User: How can a nanobody grip a site where exposed hydrophobic side chains sit among small polar groups, backbone atoms and positive charges? The target is a DUF4440 domain-containing protein from Sphingomonadaceae.

Target: MSQDFAAQALAMEDRRFRAMAASDIAELNAVLADDLHYTHANGMVEDRAEFIRKITSGERSYRKVTLVGRTVSPQPGFTAIFGQVDVEVMRTAGLLLNRLDYTAIYRDADPRLFAWSAVKVQA

Starting nanobody: QLQLVESGGGLVQAGGSLRLSCTASGSMGLAGWFRQGPGKEREFVASISKDGEYTYYVDSVKGRFTISRDNAKNTLYLQMNSLKSEDTAVYYCAARDESDPPGGWHWGKGTRVTVSS

The two are predicted to dock like this:
Amino acid sequence: MSQDFAAQALAMEDRRFRAMAASDIAELNAVLADDLHYTHANGMVEDRAEFIRKITSGERSYRKVTLVGRTVSPQPGFTAIFGQVDVEVMRTAGLLLNRLDYTAIYRDADPRLFAWSAVKVQA
Amino acid sequence: QLQLVESGGGLVQAGGSLRLSCTASGSMGLAGWFRQGPGKEREFVASISKDGEYTYYVDSVKGRFTISRDNAKNTLYLQMNSLKSEDTAVYYCAARDESDPPGGWHWGKGTRVTVSS
Repeated sequence: MSQDFAAQALAMEDRRFRAMAASDIAELNAVLADDLHYTHANGMVEDRAEFIRKITSGERSYRKVTLVGRTVSPQPGFTAIFGQVDVEVMRTAGLLLNRLDYTAIYRDADPRLFAWSAVKVQA
Repeated sequence: QLQLVESGGGLVQAGGSLRLSCTASGSMGLAGWFRQGPGKEREFVASISKDGEYTYYVDSVKGRFTISRDNAKNTLYLQMNSLKSEDTAVYYCAARDESDPPGGWHWGKGTRVTVSS
């Protein structure tokens, strides 16, 4: 009915959070843009191939990705989502529990995640 | 809890082949093989997505090792060809538990592979 790009972006983000928590590689390939720019809370930037590689090698294992809340901001040609998420991630250095404030960008023509930037919320 | 049992390890001559198997007590999501040589940290060897469509290998085994799976049997395989002495290690099966996605990786106890000259 509506060509609701905001709803489309929200649906794609929900798929991504589930795919991350499940290490679902087929879904990750379906929801991440070829030209992804993913900025982690520690300032490390990954493209799509590197993001997926760290999950497939076990270097980073998302155990839970829990949405706290978010606001959608439709724009001409893309949708921005500003939100807060709790992540539980096992890494080589050990288990990491972070609450993150994030900005995510989804383009109307290719609704896969284009850009992500997150910062750690001070506890 | 997902349990994993490796088999197929043994002694093999350099240049030879060996096939490892790993049987899981339930459905596996992302699954893979890791190895640990003497005095070394465990390292990634290969992994395969649940549907088998996506495979990943460490560079040192590309073209020599093939990962595969049979989901009907809850079994993961590693075909190791053109074996080299540096492939000597304990090989571990690892997988995500499909029935409990919030959990981490589950690990087998390993199977020893020794490649002699």

Advisor: It has to cover the nonpolar surface while giving buried polar groups hydrogen-bond partners. Every structure and outcome here is computed, and none is measured. Numbering is sequential along each chain and follows no antibody scheme. Each step edits the baseline, the best nanobody so far.

User: What does P to A at position 102 do?

Advisor: Predicted affinity rises sharply, and this becomes the baseline. Either residue only grazes target R63 and K64. Elsewhere, binder R96 gains a hydrogen bond to target S61, while binder P101 loses its packing on target A22. Removing a rigid proline may let the loop settle differently.

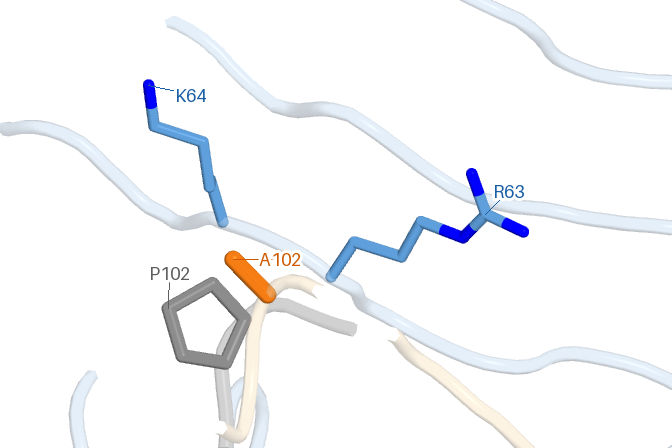
P to A at position 102 near target R63 and K64, with the old side chain gray, the new one orange and target residues blue. The close-ups each come from a single predicted structure, whose polar contacts are dashed; the text follows the consensus of the predictions, so the two can differ.

User: And G to F at position 103?

Advisor: It is predicted to bind far worse, so glycine stays. Both residues merely brush target R63, but binder R96 loses its bond to target S61. The ring may distort the loop.

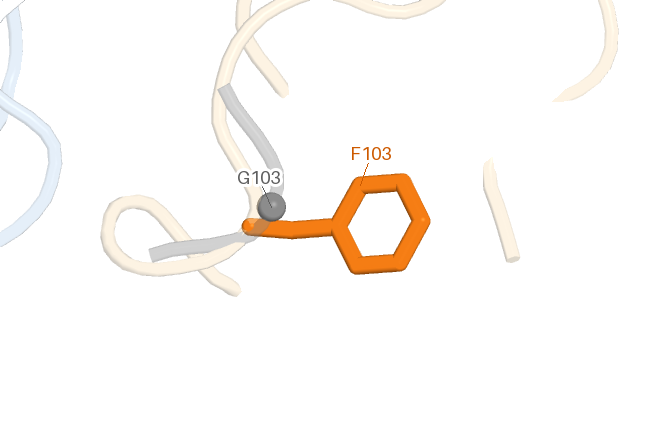
G to F at position 103, with no target residue close enough to draw.

User: What about K to R at position 50?

Advisor: The edit is predicted to be harmless, and the baseline is unchanged. Neither side chain keeps a steady contact with the target.

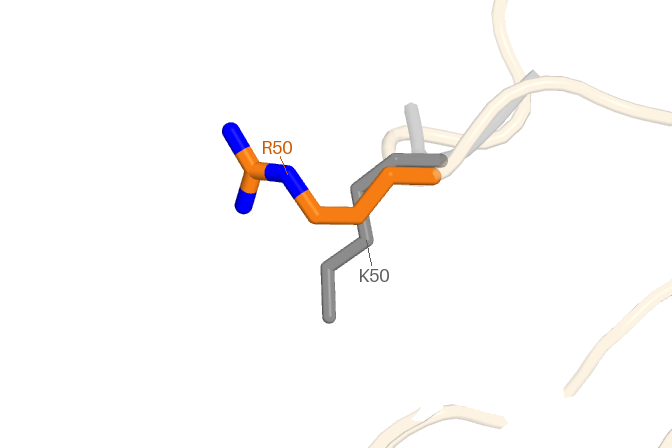
K to R at position 50, with no target residue close enough to draw.

User: Suppose that edit comes with Y to F at position 56.

Advisor: The pair is predicted to bind better, and both edits carry forward. Since R50 alone is neutral, the gain probably comes from F56. Both rings lie against target I25, I52 and T56, and this largely nonpolar patch may prefer a ring without a hydroxyl.

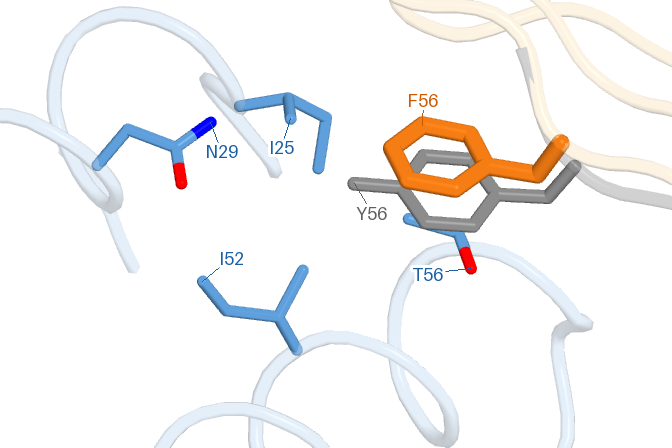
Y to F at position 56, with target I25, N29, I52 and T56.

User: How does P to V at position 101 fare?

Advisor: Predicted affinity holds about level, so proline stays. Valine packs against target A22, which proline only skims, and binder W105 gains a hydrogen bond to target S61, without evident benefit.

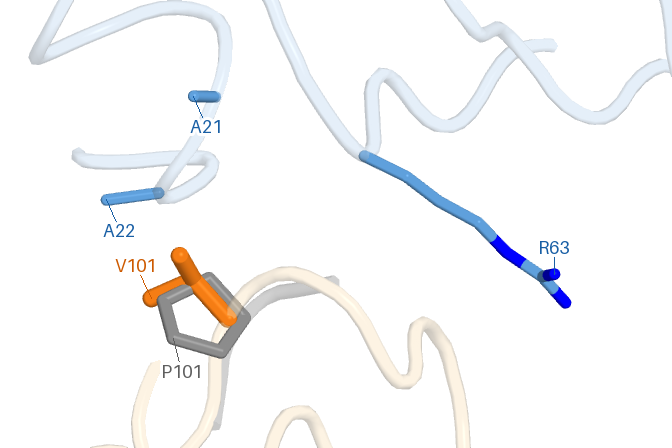
P to V at position 101, with target A21, A22 and R63.

User: Take F to T at position 56 with G to D at position 104.

Advisor: Together they are predicted to be very harmful. In the baseline, F56 covers target I25, I52 and T56, and G104 lightly touches target S61 and R63. The variant has no reliable pose, and this step cannot separate the edits.

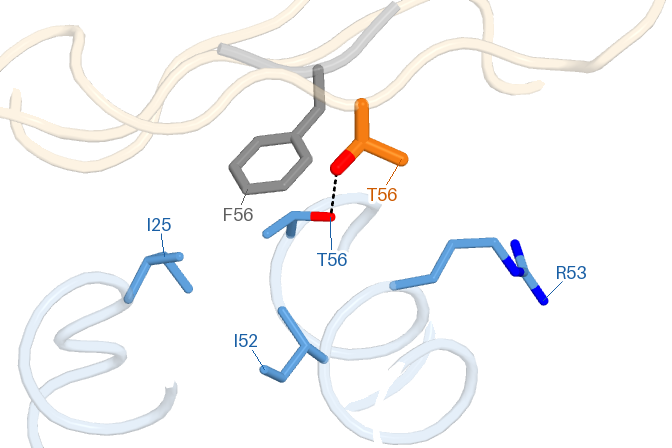
F to T at position 56, with target I25, I52, R53 and T56.

User: What happens with R to S at position 96?

Advisor: Predicted affinity falls steeply. Arginine hydrogen-bonds to the target backbone at A21 and Y62, bonds to target S23 and S61, and also rests against S23. Serine is presumably too short to span these partners, though the variant cannot be placed confidently.

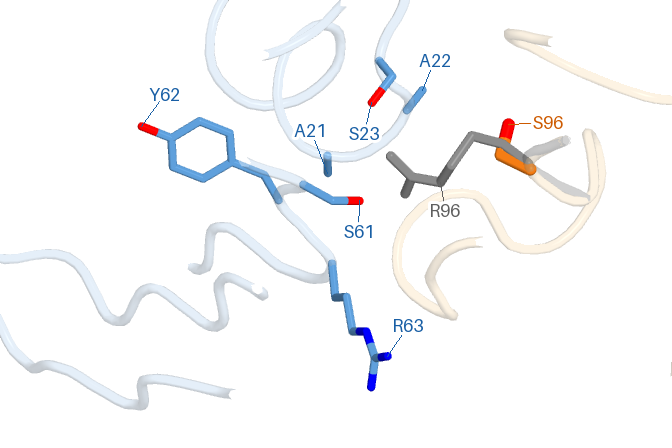
R to S at position 96, laid onto the baseline pose near target A21, S23, S61 and Y62.

User: And R to K at position 96, with F to Y at position 56?

Advisor: This variant is predicted to bind more weakly. Lysine keeps arginine's contacts except the bond to target S61. Tyrosine keeps phenylalanine's partners but restores the hydroxyl disfavored earlier, so either edit may contribute.

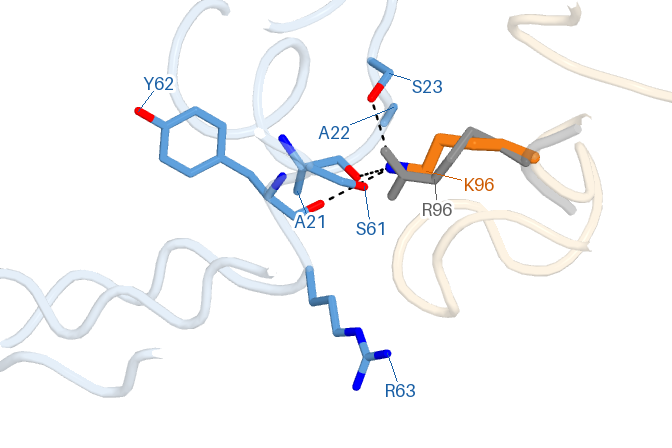
R to K at position 96, with target A21, S23, S61 and Y62.

User: What about R to G at position 96?

Advisor: It is predicted to bind much worse, with no dependable pose. Glycine has no side chain to replace arginine's hydrogen bonds, which fits the serine result.

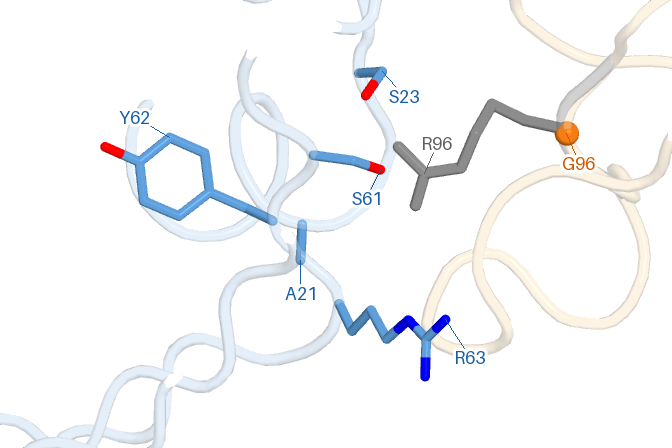
R to G at position 96, laid onto the baseline pose near target A21, S23, S61 and Y62.

User: Consider P to K at position 101 with G to W at position 103.

Advisor: Predicted affinity falls a long way. Both original residues graze target R63, and the new contacts are uncertain. Lysine might repel that arginine, or tryptophan might disturb the loop as phenylalanine seems to.

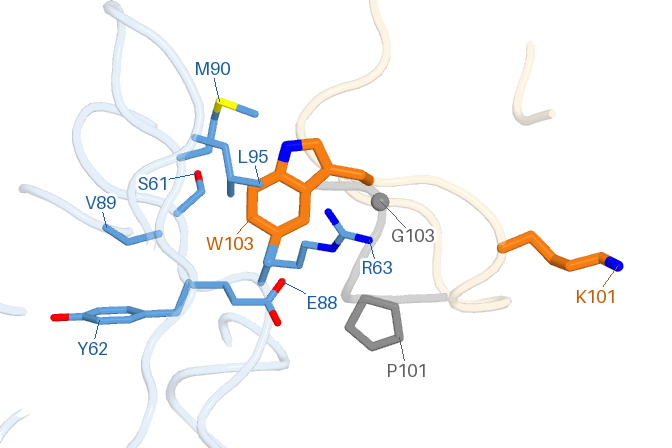
P to K at position 101 and G to W at position 103, with target residues including S61, R63 and M90.

User: What does L to I at position 30 do?

Advisor: It is predicted to be very harmful. Leucine nestles against target S23, I25 and I55, whereas the isoleucine variant has no trustworthy pose. The two are the same size, so branching nearer the backbone may spoil the fit.

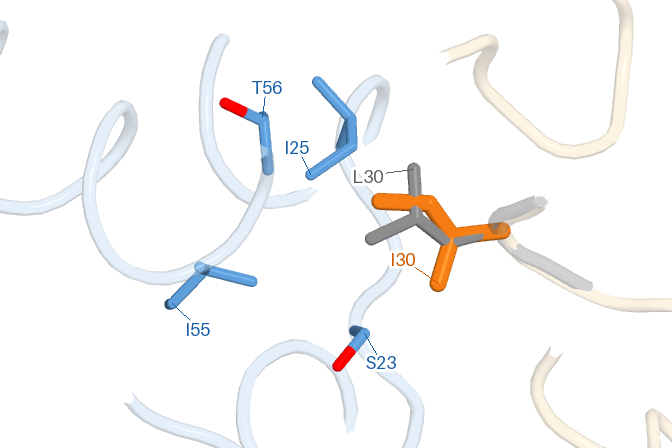
L to I at position 30, laid onto the baseline pose near target S23, I25, I55 and T56.

User: And F to T at position 56 alone?

Advisor: The nanobody is predicted to bind more weakly. Threonine hydrogen-bonds to target T56 but gives up the ring's packing on target I25, I52 and T56. The bond apparently does not repay the lost nonpolar contact.

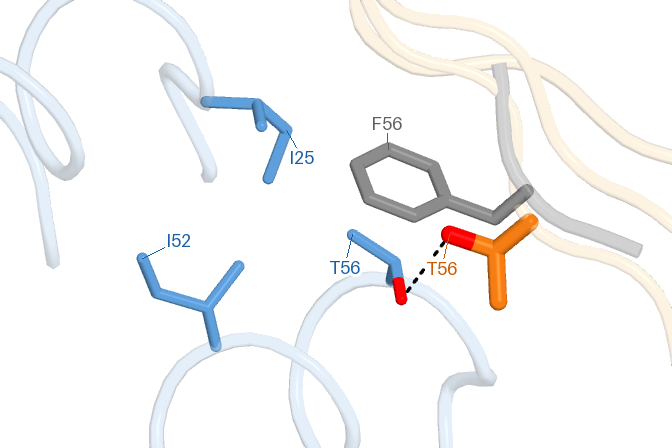
F to T at position 56, with target I25, I52 and T56.

User: How about G to R at position 104 with W to Y at position 105?

Advisor: Predicted affinity falls sharply, and the pose becomes uncertain. Arginine may bring bulk and like charge toward target R63, which glycine just brushes. Tyrosine may also cover target G58 less well than tryptophan does, so neither edit takes sole blame.

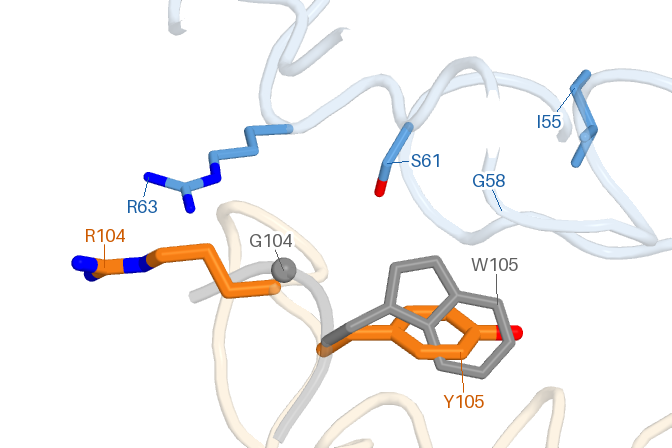
G to R at position 104 and W to Y at position 105, laid onto the baseline pose near target I55, G58, S61 and R63.

User: What follows from P to E at position 101?

Advisor: It is predicted to bind far more weakly. Like proline, glutamate only skims target A21 and R63, and it forms no salt bridge. The contacts do not explain so large a loss.

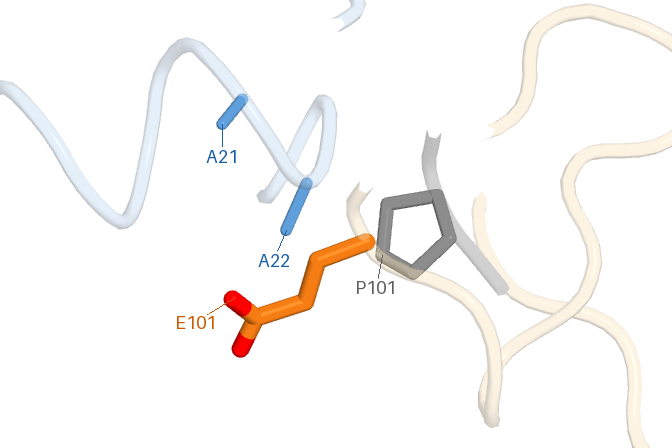
P to E at position 101, with target A21 and A22.

User: And S to I at position 49?

Advisor: This is predicted to be very harmful. Serine sits against target I25, and the variant has no reliable placement. There may be too little room for isoleucine, even beside a hydrophobic partner.

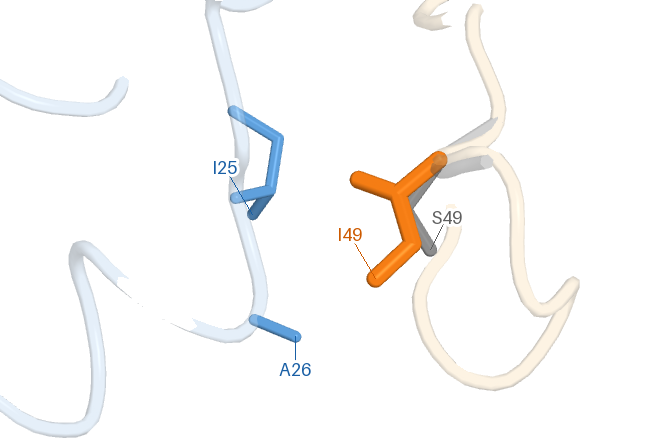
S to I at position 49, laid onto the baseline pose near target I25 and A26.

User: What about G to D at position 104 alone?

Advisor: Predicted affinity falls steeply. Aspartate packs against target R63 and forms a salt bridge where glycine hardly touches. Meanwhile, target S61 gains a hydrogen bond with binder W105 and loses its bond with binder R96. A rearranged loop may cost more than the charge pair earns.

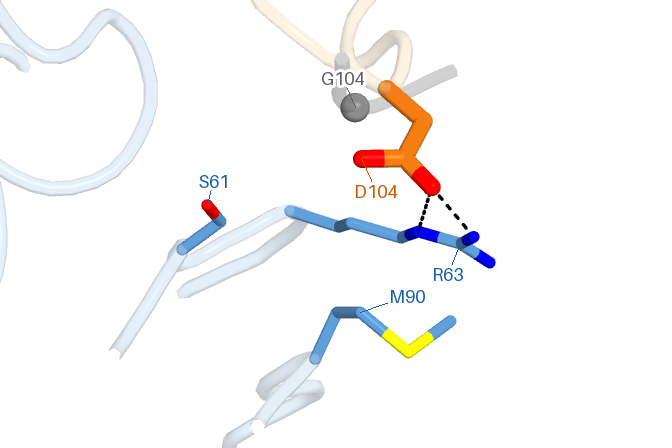
G to D at position 104, with target S61, R63 and M90.

User: And G to A at position 104?

Advisor: It too is predicted to bind much worse, and its pose is unresolved. Glycine scarcely meets target S61 and R63, so sensitivity to a mere methyl group suggests the loop needs glycine's small size or backbone freedom.

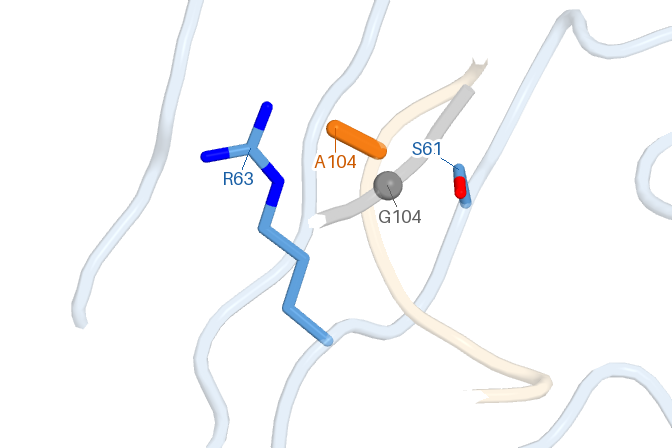
G to A at position 104, laid onto the baseline pose near target S61 and R63.

User: How does F to L at position 56 fare?

Advisor: It is predicted to bind more tightly and becomes the baseline. Packing shifts from target I25, I52 and T56 to target R53, T56 and S57. Binder W105 gains a hydrogen bond to target S61, while binder L30 and F34 lose their packing on target I55 and S57, respectively. Leucine may fit this helix better than a flat ring while remaining nonpolar.

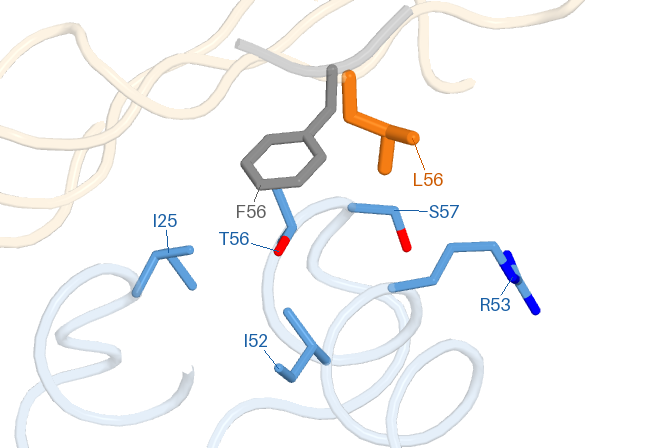
F to L at position 56, with target I25, I52, R53, T56 and S57.

User: Take Y to S at position 54 with G to E at position 104.

Advisor: The pair is predicted to bind far worse, with no dependable pose. Serine probably cannot replace tyrosine's packing on target I25, A26 and N29. But glutamate also replaces the sensitive glycine near target R63, so the effects cannot be separated.

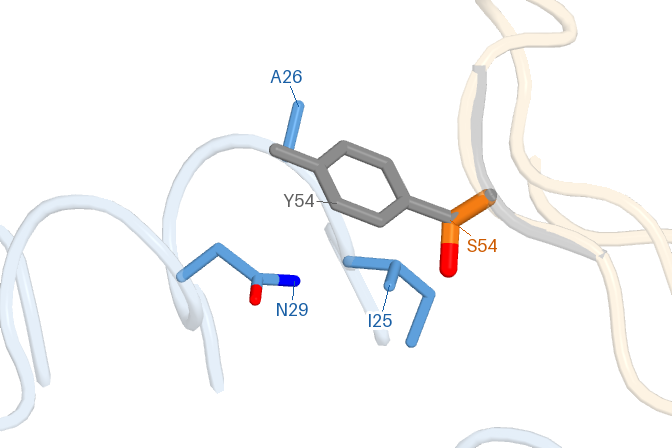
Y to S at position 54, laid onto the baseline pose near target I25, A26 and N29.

User: Which design ranks highest, and what does this target want?

Advisor: The best carries P to A at position 102, K to R at position 50 and Y to L at position 56, and is predicted to bind far better than the start.

Its sequence: QLQLVESGGGLVQAGGSLRLSCTASGSMGLAGWFRQGPGKEREFVASISRDGEYTLYVDSVKGRFTISRDNAKNTLYLQMNSLKSEDTAVYYCAARDESDPAGGWHWGKGTRVTVSS

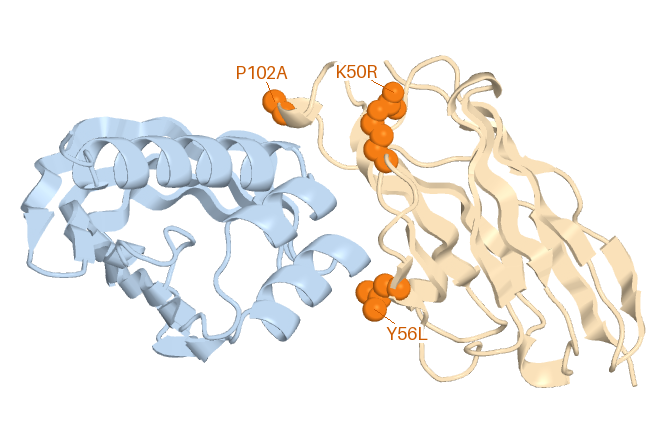
The final complex, with the target pale blue, the binder pale orange and side chains that differ from the start as orange spheres.

The predictions favor arginine at binder position 96, long enough to link target A21 and S23 with S61 and Y62. Around target I25, they favor the binder's leucine at 30, a small serine at 49 and probably tyrosine at 54. Position 56 does best with a nonpolar side chain, especially leucine. Binder F44, S47 and W105 add contacts around target T56 to S61, though no step tests them alone.

In the binder's loop, the predictions favor proline or valine at 101, alanine at 102, which now packs against target K64, and glycines at 103 and 104. They disfavor shortening R96, enlarging those glycines, placing glutamate at 101, or trading nonpolar packing at 56 for a hydrogen bond.